Mutating a Minibinder Against an Alphaproteobacterial Transcriptional Regulator

Target, a transcriptional regulator from Alphaproteobacteria: MTLTCQFEPTVKARADRDPEFRRALVAEAVNSFVEGDIATMKTLLRDYINATDGFDAVAGTLGKSSKSLMRSLGPKGNPQLDTLAPLMAYAARRERIGGFTVVAAG

Starting binder, 70 residues: MSEELERELRRLEEIGVSSSAFEDAAEYYQEAAEFYRRMGDEEGEEMARRIVRKFKYGAALARIIEEAAQ

The predicted pose of the binder on its target:
């Protein structure tokens, strides 16, 4: 029997060690979107979802099925703006990106 | 224009992601790229390396902002 190998640490395990890692993912997903690099944006958003609550929970928040969200963010997916905009707004707000004032921890 | 650059730098400063956070993210994806290379996952490797380049660029910009603030 051959064990399945995954890259370790998983994106969630890495993000759990350092909350700034999640903020880096969201910031770069936004930058990739603004630059028109949709493939990179989708990969970073998938990684962000997996680093946080997972597809079931995030899709539920957006009013979408988990399978539909996974497919739209997959390598061949073409997510609609009415999916992308609320997803990016949700992530940016959660991670305090893009104009939210955050309490400085020093 | 100088004013537009100043607004972009202020936005990046308000985002609050440090140069070291961007560098650490780049290292994670660099290790992922090497893993995908060893596993023969060419698409995964290429995307991970592309992400590394983006994070390294972000780190460079963040460092400029941090040094200008000193």
């Amino acid at each position: 029997m051959t064990l399945t190998c995954q890259f370790e640490p998983t994106v969630k395990a890495r993000a759990d060690r350092d909350p700034e890692f999640r903020r880096a993912l969201v910031a770069e997903a936004v930058n990739s979107f603004v630059e028109g690099d949709i493939a990179t944006m989708k990969t970073l958003l998938r990684d962000y979802i997996n680093a946080t609550d997972g597809f079931d929970a995030v899709a539920g928040t957006l009013g979408k099925s988990s399978k539909s969200l996974m497919r739209s963010l997959g390598p061949k997916g073409n997510p609609q703006l009415d999916t992308l905009a609320p997803l990016m707004a949700y992530a940016a707000r959660r991670e305090r990106i893009g104009g939210f004032t955050v309490v400085a921890a020093g | 224009m100088s004013e537009e650059l100043e607004r972009e730098l202020r936005r990046l400063e308000e985002i609050g992601v440090s140069s070291s956070a961007f560098e650490d993210a780049a290292e994670y994806y660099q290790e992922a790229a090497e893993f995908y290379r060893r596993m023969g996952d060419e698409e995964g490797e290429e995307m991970a390396r592309r992400i590394v380049r983006k994070f390294k660029y972000g780190a460079a910009l963040a460092r400029i902002i941090e040094e200008a603030a000193q």

The site was largely helical. The binder's second helix lay against target F7, P9, V11 and F21, its third against target L25, L44 and the acidic E28, E35 and D37, and the end of its first near target R23 and I97. All structures and binding effects here were computed, not measured. Each mutant was made from the best binder so far, the baseline. Below, residues belong to the binder unless marked as the target's.

Mutant 1. I to S at position 15, A to Q at 25 and R to K at 50 produced much weaker predicted binding. Serine lost isoleucine's packing on target I97, while lysine kept arginine's bonds. The larger Q25 reached target L25, and Y28 lost its hydrogen bonds to the target backbone, possibly through crowding.

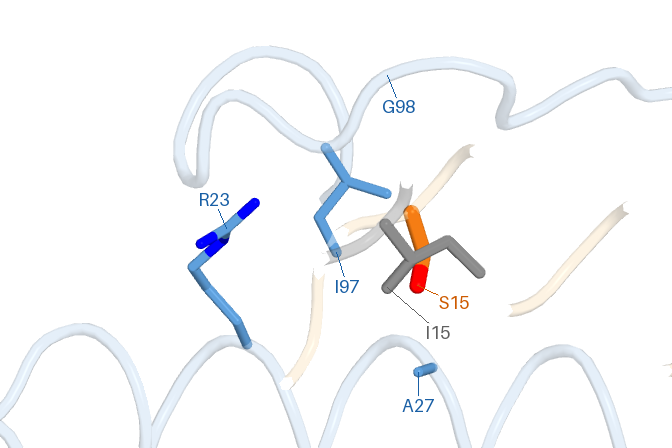
I to S at 15 near target R23 and I97, with the old side chain gray, the new orange and target residues blue. Each close-up shows one of several predicted models, with close polar atoms joined by dashes; the text follows the consensus of the predictions, so the two can differ.

Mutant 2. E to K at position 14 and S to P at 18 were predicted to reduce affinity. Proline added packing on target E20, and position 14 lost only a marginal contact, so the contacts did not explain the decline.

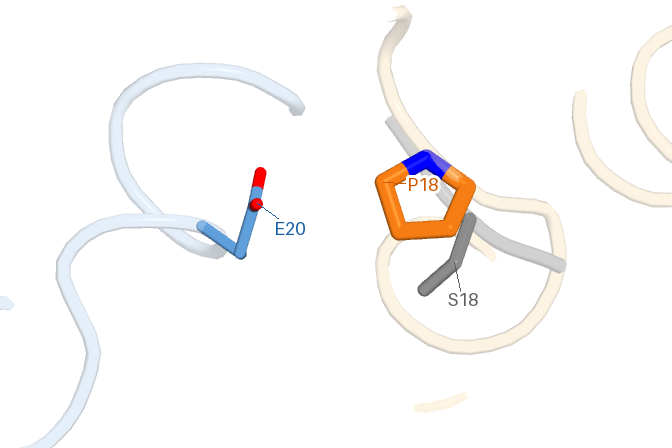
S to P at 18 beside target E20.

Mutant 3. E to K at position 8, I to L at 15 and A to G at 21 yielded a looser predicted grip. K8 paired with target E35, and L15 added target A27 and F100 to its packing. However, Y28 lost its backbone bonds, and glycine may have destabilized the second helix.

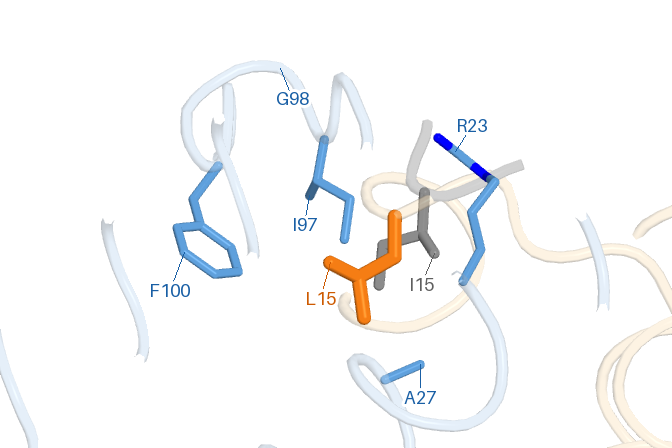
I to L at 15 with target A27, I97 and F100.

Mutant 4. G to S at position 16, A to M at 25 and I to R at 51 amounted to a large predicted downgrade. No reliable complex emerged. A25 had packed on target F21, and I51 on target T43 and L44, so added bulk or buried charge were plausible causes.

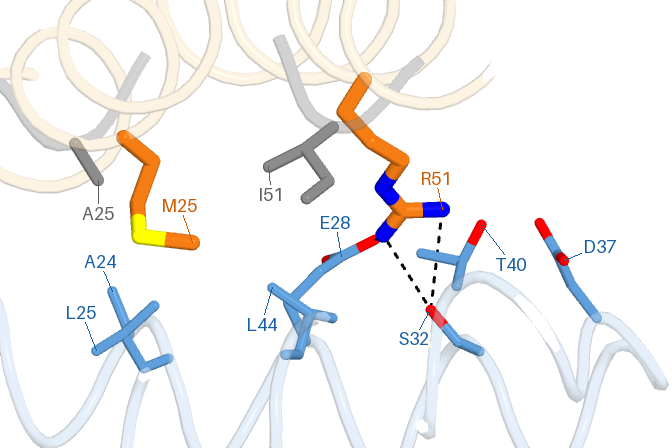
I to R at 51 and A to M at 25, with target L25, E28 and L44.

Mutant 5. I to W at position 15, V to S at 17 and Y to V at 28 gave far weaker modelled binding. All three shed contacts: tryptophan left target I97, serine left target R23 and A24, and valine kept only target V11 and F21, lacking tyrosine's reach and hydroxyl.

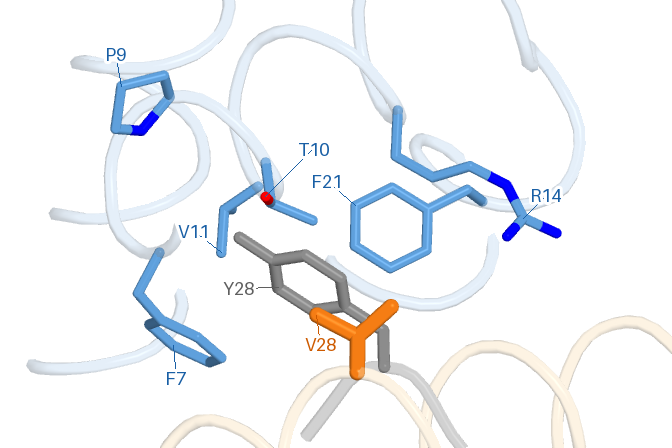
Y to V at 28 with target P9, V11 and F21.

Mutant 6. G to W at position 16 and Y to Q at 28 were predicted to cut affinity sharply. Tryptophan lost glycine's backbone hydrogen bond to target R23, perhaps by distorting the loop. Glutamine bonded to target T10 but gave up target F7 and P9.

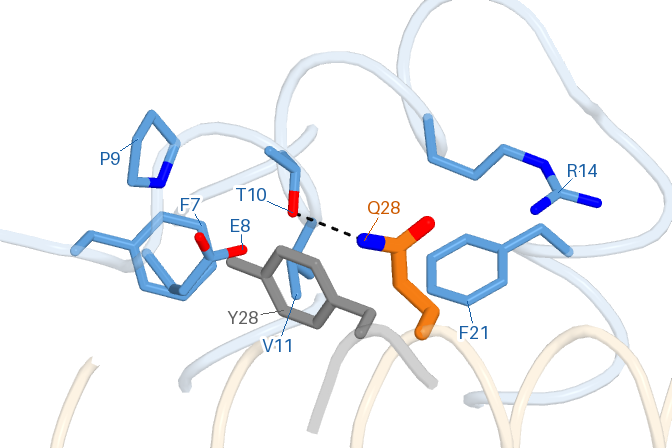
Y to Q at 28 with target F7, P9 and T10.

Mutant 7. I to R at position 15, F to L at 35 and F to M at 55 made a binder expected to hold less firmly. Each gave up packing: position 15 on target I97, 35 on target C5, Q6 and F7, and 55 on target L44. Reduced nonpolar burial probably contributed.

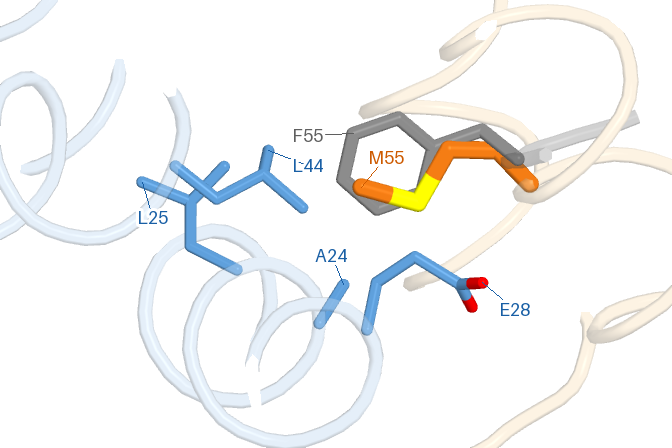
F to M at 55 with target A24, L25, E28 and L44.

Mutant 8. A to L at position 32, G to S at 58 and I to V at 65 were a predicted upgrade. S58, previously without steady contact, hydrogen-bonded to target E28 and N31. L32 put a larger nonpolar group on target F7, while V65 stayed off the interface. Y28 lost its backbone bonds, evidently at tolerable cost. No mutation could be credited alone, and all three entered the baseline.

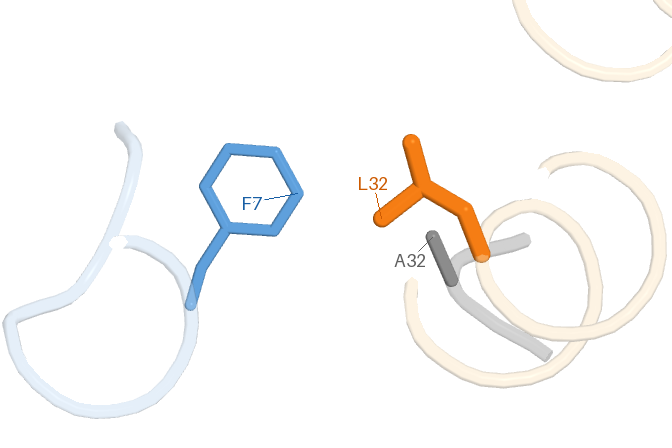
A to L at 32 beside target F7.

Mutant 9. E to K at position 14 and R to K at 50 left predicted binding essentially unaltered. Position 14 still only grazed the target. K50 kept the salt bridge to target D37 and hydrogen bond to target T40, suggesting that either positive side chain served. The baseline stood.

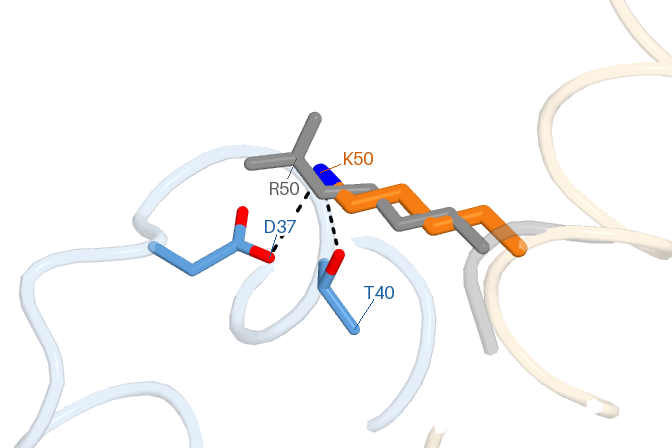
R to K at 50 with target D37 and T40.

Mutant 10. I to L at position 15, A to G at 21 and A to N at 48 were predicted to lower affinity greatly. Leucine retained target I97 and position 48 made no steady contact, but glycine lost alanine's packing on target E20. R11 also came away from target N31 and V34.

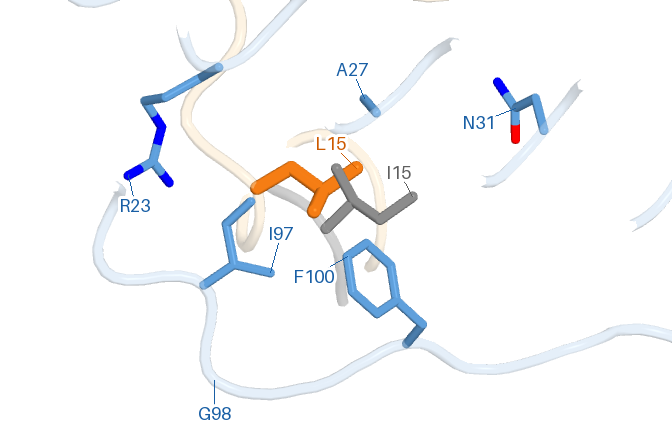
I to L at 15 with target R23, A27 and I97.

Mutant 11. L to H at position 12 and A to G at 21 loosened the modelled grip. Histidine lost a faint contact with target N31, and I15 left target I97. G21 again packed poorly on target E20, and its recurrence suggested that alanine's methyl group or helix preference mattered.

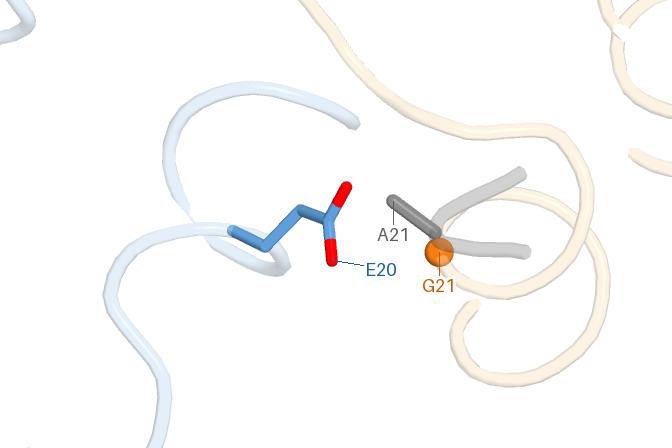
A to G at 21 beside target E20.

Mutant 12. I to K at position 15 and R to G at 50 represented a severe predicted downgrade. Lysine lost the packing on target I97. Glycine, unlike the earlier lysine at 50, could engage neither target D37 nor T40.

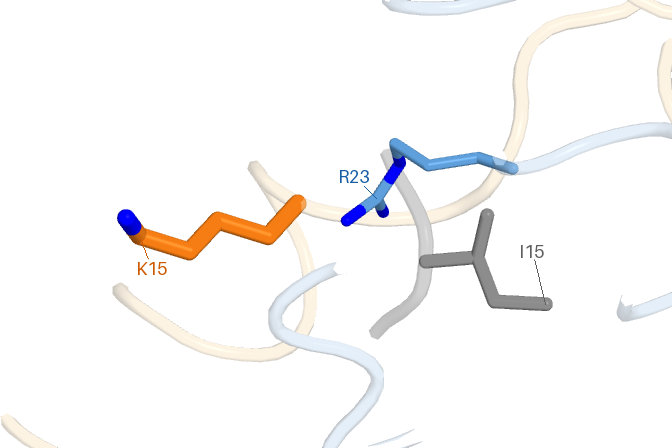
I to K at 15 near target R23, with the old binder overlaid on the new pose.

Mutant 13. I to L at position 15, Y to Q at 28 and R to K at 50 produced about the same predicted binding. Leucine packed on target A27, V30 and I97, and lysine kept arginine's bonds. Glutamine retained only target F21, but tyrosine had made limited contact in this baseline, perhaps leaving little to lose. None was carried forward.

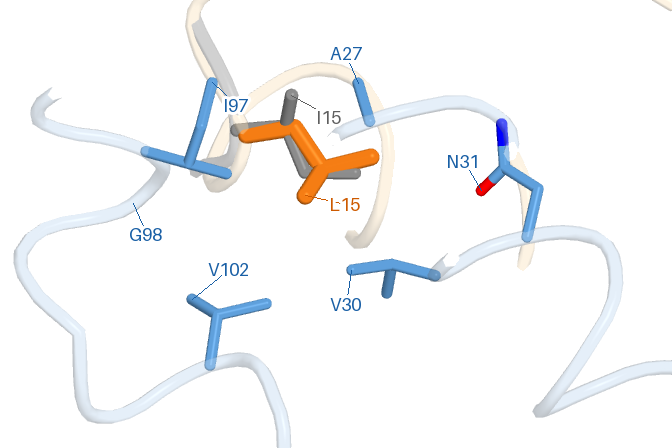
I to L at 15 with target A27, V30 and I97.

Mutant 14. R to K at position 11, A to E at 25 and F to I at 55 were predicted to reduce affinity drastically. The complex could not be modelled with confidence. Glutamate may have put a charge against target F21, and isoleucine may have underfilled phenylalanine's space by target L25 and L44.

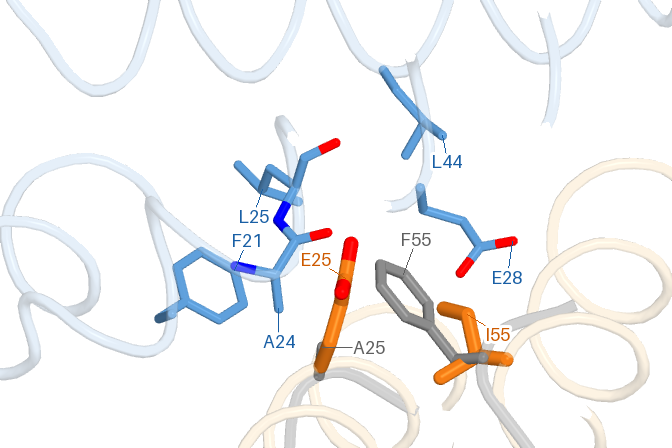
A to E at 25 and F to I at 55, overlaid on the earlier pose, with target F21, L25 and L44.

Mutant 15. S to H at position 18 and F to K at 55 yielded a far weaker predicted hold. Again no dependable pose was found. S18 had only brushed target E20, so the likelier cause was a charge replacing the ring among target A24, L25 and L44.

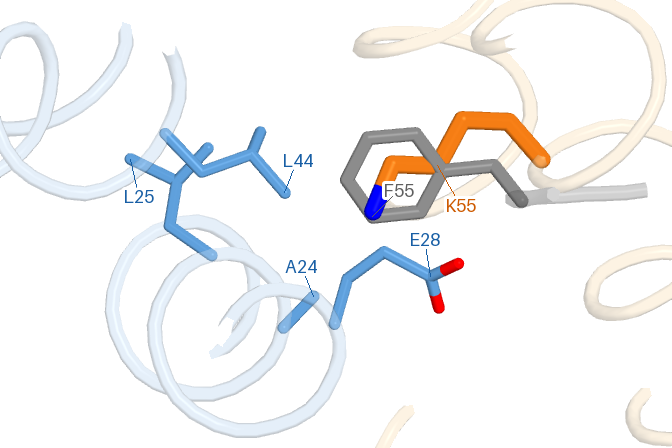
F to K at 55 with target A24, L25, E28 and L44.

Mutant 16. I to Y at position 15, D to E at 24 and K to R at 54 amounted to a major predicted setback. R54 kept the salt bridges to target E35 and D37, and E24 gained one to target R14 while remaining near the like-charged target D18. Tyrosine lost target I97, however, and R11 lost target N31 and V34, suggesting a displaced first helix.

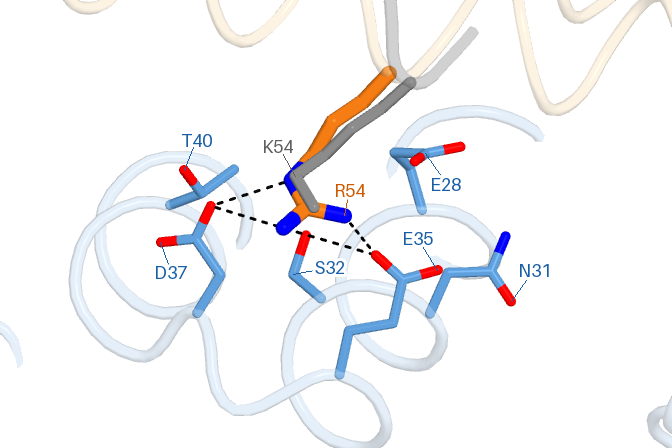
K to R at 54 with target E28, E35 and D37.

Mutant 17. E to D at position 14 and G to A at 16 gave much weaker computed binding. Neither position had more than slight contact, yet R11 again left target N31 and V34. The loop may have needed a backbone shape that glycine adopts most easily.

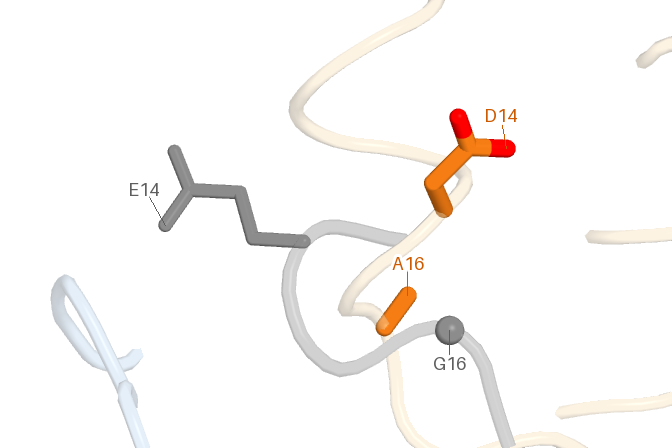
E to D at 14 and G to A at 16, with the old binder overlaid on the new pose and no target residue close enough to draw.

Mutant 18. S to P at position 18 and D to G at 24 were predicted to enhance affinity. Glycine removed a negative charge near target D18, and its backbone hydrogen-bonded to target R14. Proline packed on target E20, and Y28 regained its bond to the backbone of target P9. Since P18 had not helped mutant 2, relief of repulsion was a plausible, though unisolated, cause. Both mutations entered the baseline.

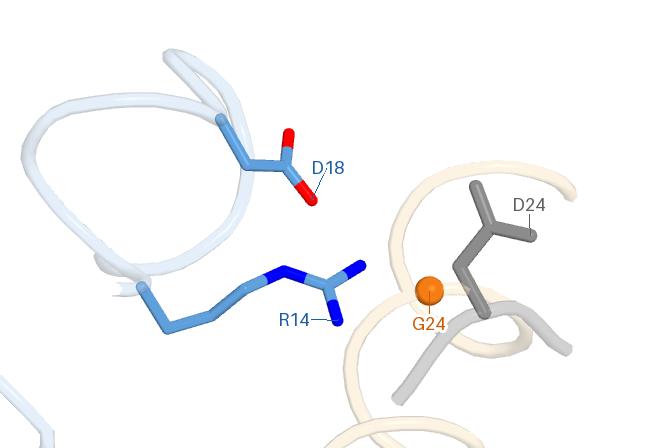
D to G at 24 with target R14 and D18.

Mutant 19. G to Q at position 16 and Y to S at 28 greatly loosened the predicted grip. Serine bonded to target R14 and still touched target F21, but lost tyrosine's packing and backbone bonds along target P9 to V11. Glutamine lost a slight contact with target R23 and may have strained the loop.

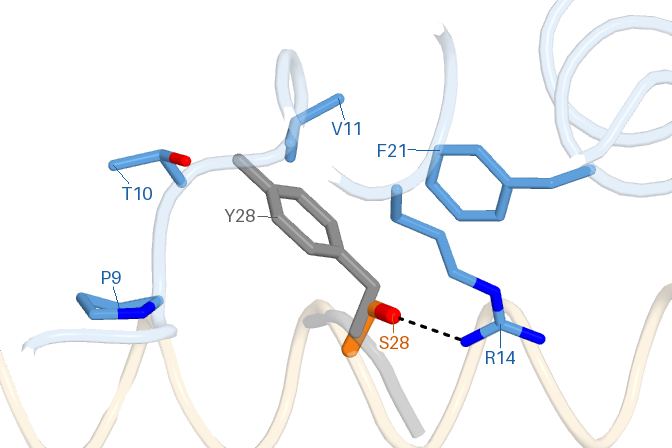
Y to S at 28 with target P9, V11, R14 and F21.

The best design was mutant 18, which also carried mutant 8's three mutations and was predicted to bind far better than the start.

Final binder: MSEELERELRRLEEIGVPSSAFEGAAEYYQELAEFYRRMGDEEGEEMARRIVRKFKYSAALARIVEEAAQ

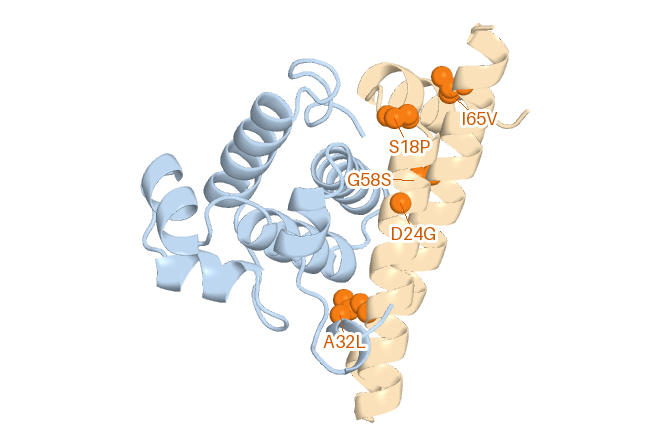
The final complex, with the target pale blue, the binder pale orange and side chains changed from the start as orange spheres.

The predictions favored a nonpolar core: F55 and I51 against target L25 and L44, a small A25 against target F21, and isoleucine or leucine at 15 against target I97. Y28, L32 and F35 covered the target's loop around P9, although glutamine at 28 was tolerated in one background. At the acidic edge, they favored positive residues at 11, 50 and 54 near target E35 and D37, and serine at 58 by target E28 and N31. Because mutations came in groups, the cautions remained inferences: avoid replacing G16, glycine at 21, an acid at 24 facing target D18, bulk at 25, polar or aromatic residues at 15, and charge in the core.